Target, a bacterial DUF1330 domain-containing protein: MTSYLIGHITVKNDKLWQEYLTGVQESLIPFKSKIILRGPLVSVLTGKHEHNLVVVIEFHDQATLDNWYTSTKYQSLIPIRDKAADLVLMTY

Starting binder, a nanobody: QVQLQESGGGSVQPGGSLTLSCAASGYTHELIFMGWFRQAPGKENEGVAAIFASGGRTTYADSVKGRFTISRDNAKDTVYLRMNSLKPEDTAIYYCASLYNTRSGYKTKPYWGQGTQVTVSS

Predicted starting complex, target first:
Amino acid sequence: MTSYLIGHITVKNDKLWQEYLTGVQESLIPFKSKIILRGPLVSVLTGKHEHNLVVVIEFHDQATLDNWYTSTKYQSLIPIRDKAADLVLMTY
Amino acid sequence: QVQLQESGGGSVQPGGSLTLSCAASGYTHELIFMGWFRQAPGKENEGVAAIFASGGRTTYADSVKGRFTISRDNAKDTVYLRMNSLKPEDTAIYYCASLYNTRSGYKTKPYWGQGTQVTVSS
Repeated sequence: MTSYLIGHITVKNDKLWQEYLTGVQESLIPFKSKIILRGPLVSVLTGKHEHNLVVVIEFHDQATLDNWYTSTKYQSLIPIRDKAADLVLMTY
Repeated sequence: QVQLQESGGGSVQPGGSLTLSCAASGYTHELIFMGWFRQAPGKENEGVAAIFASGGRTTYADSVKGRFTISRDNAKDTVYLRMNSLKPEDTAIYYCASLYNTRSGYKTKPYWGQGTQVTVSS
């Protein structure tokens, strides 16, 4: 069953964020993932939402997503990620 | 601060079994996952197995699927790696790792153990 990573992001440092994105792109190659949405928040139609960027990445299944998230390559990017942005990441 | 203590490493013959354990102690936030990584001489560090706090989902490197089992003590902050059918290629330093959400919920904090040697040789 197809699985999705959803990220809601507030960027704090644009240079570090770009370095993170480059590393993420490299980390995703072995997992045949697909970015299906990335962009700024346009508006909140109902409720409260604090972040102004979104990313949605499609994986073949939850096991593939989990393997990517726990991979050495992705884990090595977390220090840069956390300096670059406040975010929540979740799977569906 | 979280401290991770690995144990259970050692030497075995091919086909043998070992169980590694990793006990977490100290102040903790919300756990995301605990798992094992390994580094063999001349090779890059690689993920071996992980167990997520949410739903107890597990993941395994392809090279260990069917031979290794990760589990977590549901009452304690301890994870285990049962390693069966060990091969010389499994020889490495095995590191326990954990990842927690911070108090703010927007950042994460990783912790690593000191490593335990596993040697598989004839």

The site is a largely helical stretch of the target from Gln62 to Asp82, plus Asp86 on a strand. At the start, the binder's Phe33, Ala50, Phe52 and Leu99 cover the patch around target Tyr69, Thr70 and Ile78. Binder CDR2 meets target Asp66 and Asn67, framework Asn45 holds Thr72, and CDR3 reaches Asp82 and Asp86. Numbering is sequential along each chain, with no antibody scheme. All structures and outcomes are computed, and none is measured in a lab.

Trial 1 makes the CDR3 edits Ser104Asp, Tyr106Thr, Lys107Ser and Pro110Gln. For this variant, the predicted interface binds far better, and it becomes the running best. Binder Tyr106's contacts with target Glu50, His51, Leu87 and Val88 disappear, as does Lys107's salt bridge to Asp86. Position 104 stays free of the target. Where Pro110 had no steady contact, glutamine hydrogen-bonds to target Gln75, backbone included, and rests against Ile78. That plausibly helps, though the edits are not separated here.

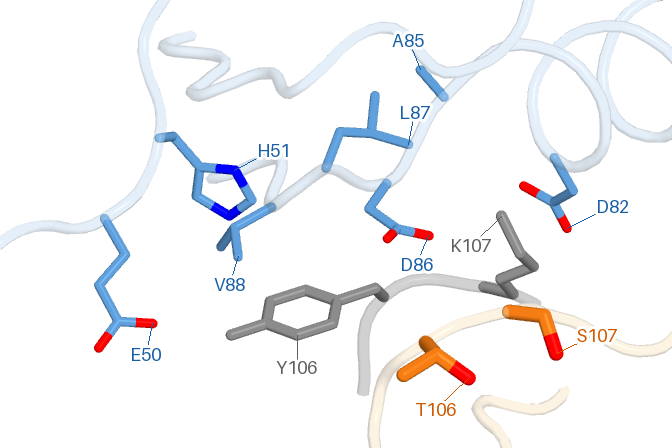
Tyr106Thr and Lys107Ser near target Glu50, His51, Asp82 and Asp86, with old side chains gray, new ones orange and target residues blue. Each close-up shows one of several predicted models, with close polar atoms joined by dashes; the text counts only contacts that most of the models share.

Trial 2 combines Phe52Tyr, Arg57Thr, Thr106Ser and Ser107Thr. Relative to the running best, these make a far poorer predicted binder, with no reliable placement on the target. Binder Phe52 lay against target Asp66 and Thr70, and Arg57 formed a salt bridge with Asp66. Adding a hydroxyl to that ring and removing the charge seem likelier causes than the small changes at 106 and 107, which only brushed the target.

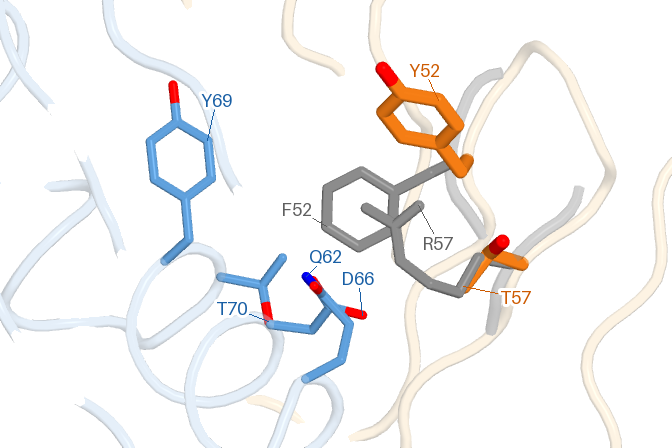
Phe52Tyr and Arg57Thr laid onto the earlier pose, beside target Gln62, Asp66, Tyr69 and Thr70.

Trial 3 brings Phe33Tyr, Phe52Gly, Leu99Val and Gln110Leu. Together they are expected to weaken the complex greatly, and the model cannot settle on a pose. The original residues covered target Asp66, Tyr69, Thr70, Gln75 and Ile78. Glycine and valine offer less nonpolar surface, and leucine cannot make glutamine's side-chain hydrogen bonds, so there are several possible causes.

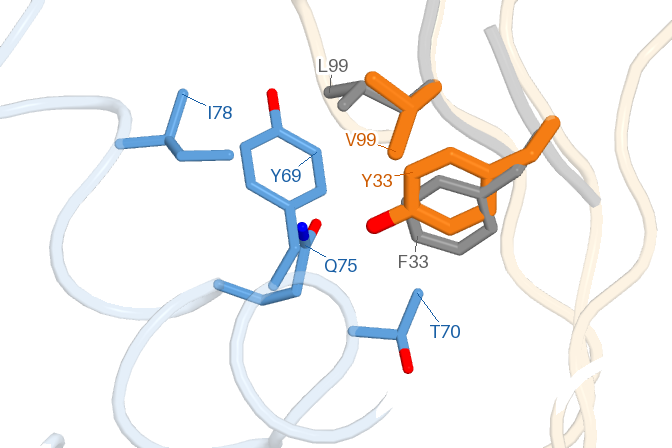
Phe33Tyr and Leu99Val laid onto the earlier pose, beside target Tyr69, Thr70, Gln75 and Ile78.

Trial 4 is Ser54Arg, in CDR2. Following this edit, the binder is predicted to bind about as strongly as before, and the running best stands. Neither side chain touches the target steadily, so the added charge apparently finds no partner.

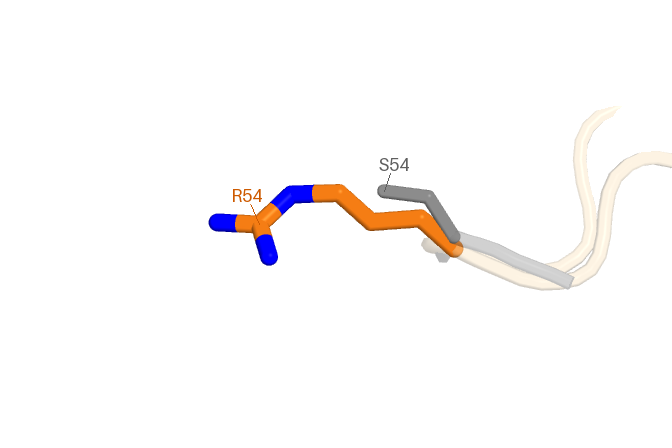
Ser54Arg, with no target residue near enough to draw.

Trial 5 is Ser107Lys, restoring the starting residue. My reading of the prediction is that binding is essentially unchanged, so serine stays. Serine only grazed target Asp82, whereas lysine hydrogen-bonds to its backbone and forms a salt bridge with Asp86. It also comes close to target Lys12, whose like charge may cancel the benefit.

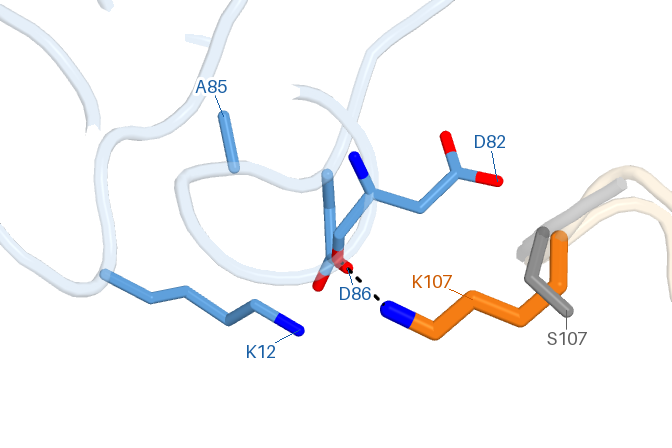
Ser107Lys among target Lys12, Asp82, Ala85 and Asp86.

Trial 6 joins His29Gly, Ser54Arg, Asp104Ser and Gln110Ile. For this variant, the modelled interface binds far worse. Binder positions 29, 54 and 104 make no steady contact before or after. Ile110 still touches target Gln75, but the hydrogen bonds and the Ile78 contact are gone. That is the most visible loss, although glycine at 29 or serine at 104 could also alter the loops.

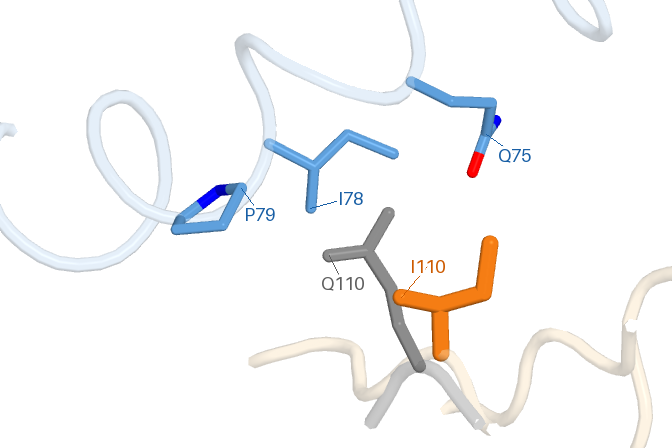
Gln110Ile beside target Gln75, Ile78 and Pro79.

Trial 7 applies Ile32Leu, Phe52Met, Leu99His and Ser107His. Against the running best, they give a much poorer predicted binder with no dependable pose. Binder Ile32 and Ser107 were marginal contacts, but Leu99 sat against target Tyr69 and Ile78. Polar histidine may suit that patch badly, and flexible methionine may not replace the ring at 52. No single edit can be blamed.

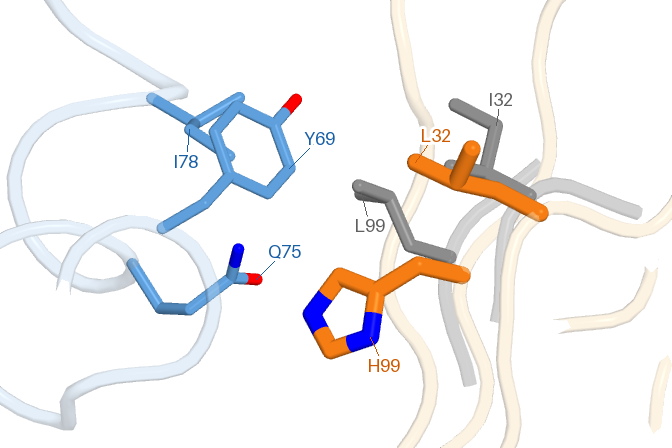
Leu99His and Ile32Leu near target Tyr69, Gln75 and Ile78.

Trial 8 is Gln110His. This edit is expected to weaken the complex. Histidine keeps a hydrogen bond to target Gln75 and the contact with Ile78, but misses the Gln75 backbone. Binder Phe37 also loses touch with target Thr72. The rigid ring seems unable to match the reach of glutamine's amide.

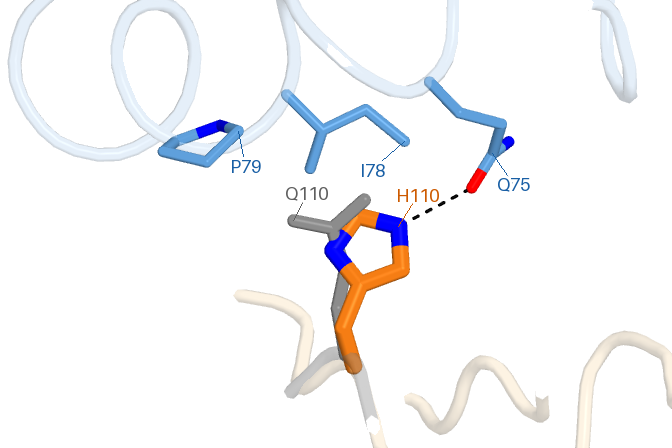
Gln110His beside target Gln75, Ile78 and Pro79.

Trial 9 makes Phe33Leu, Phe52Gly, Leu99Phe and Ser107Tyr. Following these edits, predicted binding is much weaker and the binder's position is uncertain. The rings at 33 and 52, which both met target Thr70, are removed, while bulkier residues arrive at 99 and 107. The set remains largely hydrophobic, which suggests that shape matters too.

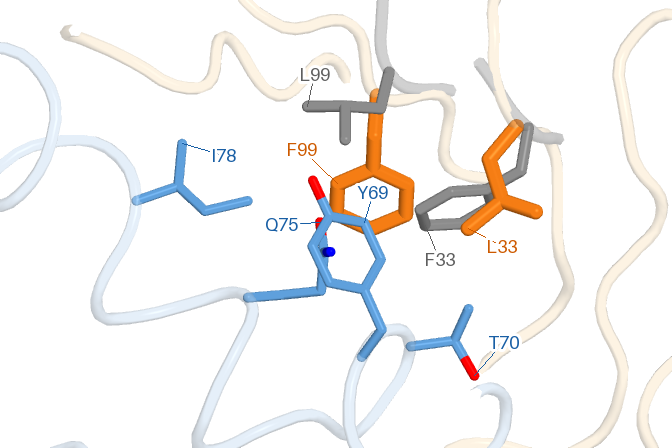
Phe33Leu and Leu99Phe laid onto the earlier pose, beside target Tyr69, Thr70, Gln75 and Ile78.

Trial 10 combines Ile32Val, Ala50His, Leu99Tyr and Thr106Ser. My expectation from the model is that they weaken binding greatly. Tyr99 meets target Gln75 instead of Tyr69 and Ile78, and positions 32 and 106 lose their faint contacts. His50 still touches target Thr70, but binder Phe37 no longer does, and Asn45 loses part of its hold on Thr72. The larger residues at 50 and 99 may push the surfaces out of register.

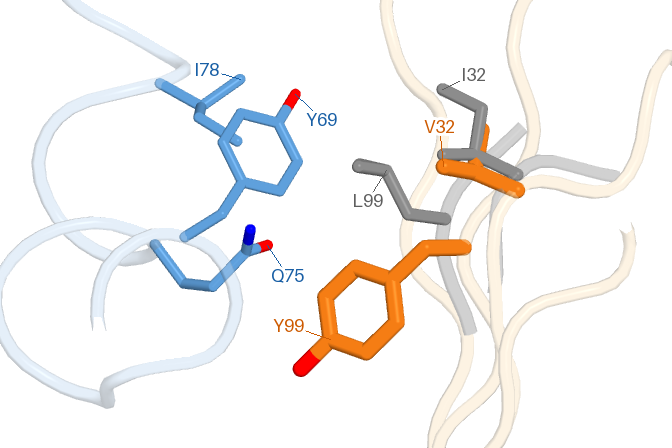
Leu99Tyr and Ile32Val near target Tyr69, Gln75 and Ile78.

Trial 11 is Thr108Ile. For this variant, the computed interface binds worse. Threonine hydrogen-bonded to target Asp82 through both side chain and backbone, whereas isoleucine only skims Ile78, Arg81 and Asp82. Binder Thr59 and Tyr60 also lose their bonds to target Asn67. The carboxylate of Asp82 appears to need a hydrogen-bond donor here.

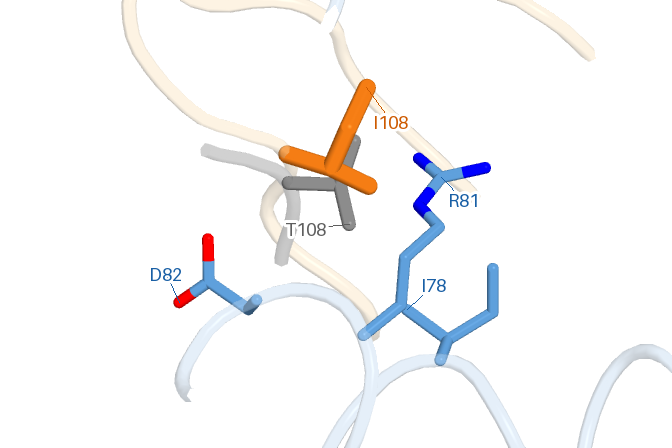
Thr108Ile beside target Ile78, Arg81 and Asp82.

Trial 12 is Phe52Gly alone. Relative to the running best, it yields a far poorer predicted binder that the model cannot place with confidence. Glycine leaves nothing to cover target Asp66 and Thr70, and may loosen CDR2. This edit could by itself account for trials 3 and 9, so those say little about their other edits.

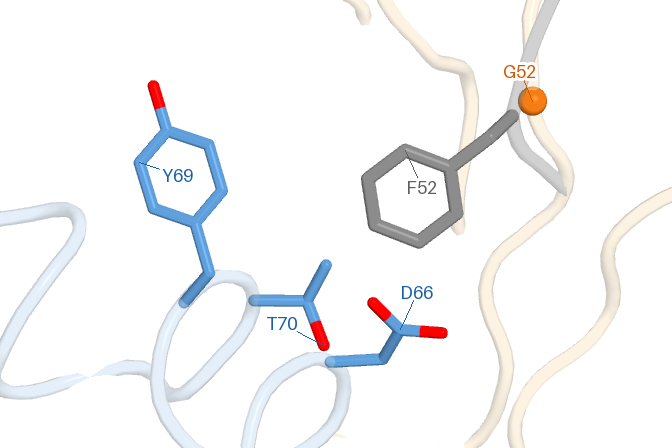
Phe52Gly laid onto the earlier pose, beside target Asp66, Tyr69 and Thr70.

Trial 13 is Ile32Phe, in CDR1. It is expected to weaken the complex severely, and no trustworthy pose emerges. Isoleucine only brushed target Tyr69, so the contacts do not explain the size of the effect. The ring may crowd neighbouring binder residues such as Phe33.

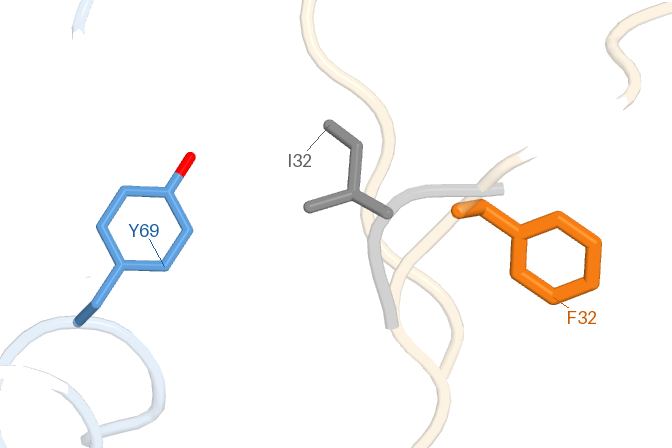
Ile32Phe laid onto the earlier pose, near target Tyr69.

Trial 14 is Arg57Asn. Following this edit, the binder is predicted to bind more weakly. Arginine lay along target Gln62 and Asp66 and paired with the latter's charge, while asparagine keeps only a hydrogen bond to Asp66. Binder Thr59 also loses its bond to target Asn67. Although Phe52 gains contact with target Tyr69, a short neutral side chain seems a poor trade for the salt bridge.

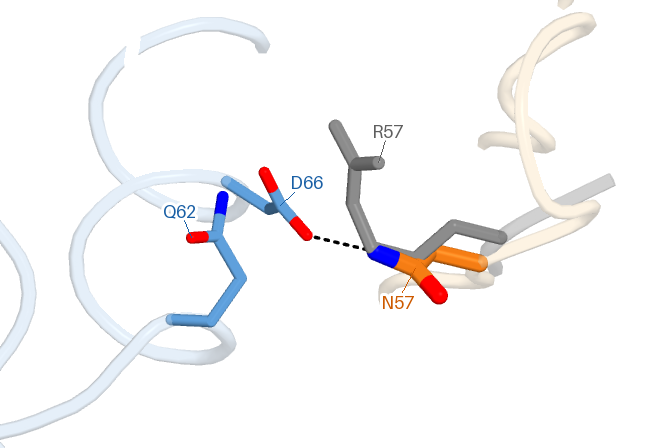
Arg57Asn beside target Gln62 and Asp66.

Trial 15 is Gln110Arg. My reading is that modelled binding weakens. Arginine keeps the hydrogen bond to target Gln75's backbone, but loses the one to its side chain and the contact with Ile78. Histidine, isoleucine and arginine each reproduce only part of glutamine's fit, which suggests that its length and its amide both matter.

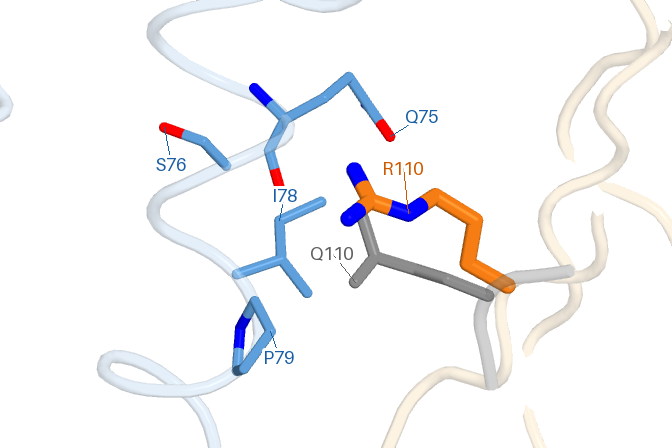
Gln110Arg beside target Gln75, Ser76, Ile78 and Pro79.

Trial 16 is Thr59Asn, in CDR2. For this variant, the predicted interface binds better, and it becomes the running best. Like threonine, asparagine rests against target Asp66 and hydrogen-bonds to Asn67, but it adds a hydrogen bond to Thr70. Its longer reach probably lets the amide bridge these neighbouring helical turns.

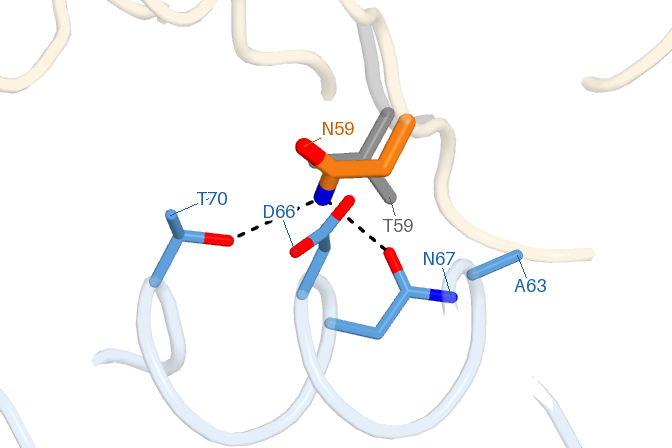
Thr59Asn among target Ala63, Asp66, Asn67 and Thr70.

The best design overall carries Thr59Asn, Ser104Asp, Tyr106Thr, Lys107Ser and Pro110Gln. It is predicted to bind far better than the start, with a confidently modelled interface.

Final sequence: QVQLQESGGGSVQPGGSLTLSCAASGYTHELIFMGWFRQAPGKENEGVAAIFASGGRTNYADSVKGRFTISRDNAKDTVYLRMNSLKPEDTAIYYCASLYNTRDGTSTKQYWGQGTQVTVSS

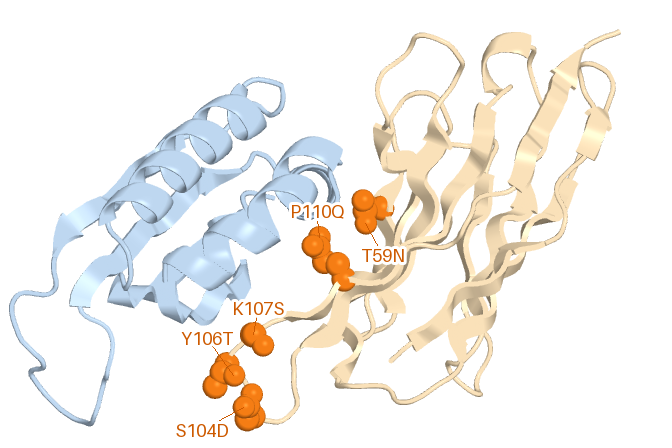
The whole final complex, with the target pale blue, the binder pale orange and side chains that differ from the start as orange spheres.

The predictions favor a binder with a snug hydrophobic centre and well-matched polar edges. In the centre, Phe52 covers target Asp66, Tyr69 and Thr70, supported by Phe33, Ala50 and Leu99, though those three are never edited alone. Around it, the preferred binder residues are a long, positive Arg57 for target Asp66, an Asn59 amide for Asn67 and Thr70, a Thr108 hydroxyl for Asp82, and a Gln110 amide for Gln75. Framework Asn45 and Tyr60 add hydrogen bonds to target Thr72 and Asn67.

The predictions argue against removing the side chain at 52, putting phenylalanine at 32, dropping the charge at 57, placing a nonpolar residue at 108, or replacing glutamine at 110. Positive charge at 54 or 107 brings no expected gain, and the starting contacts around target Asp86 appear dispensable.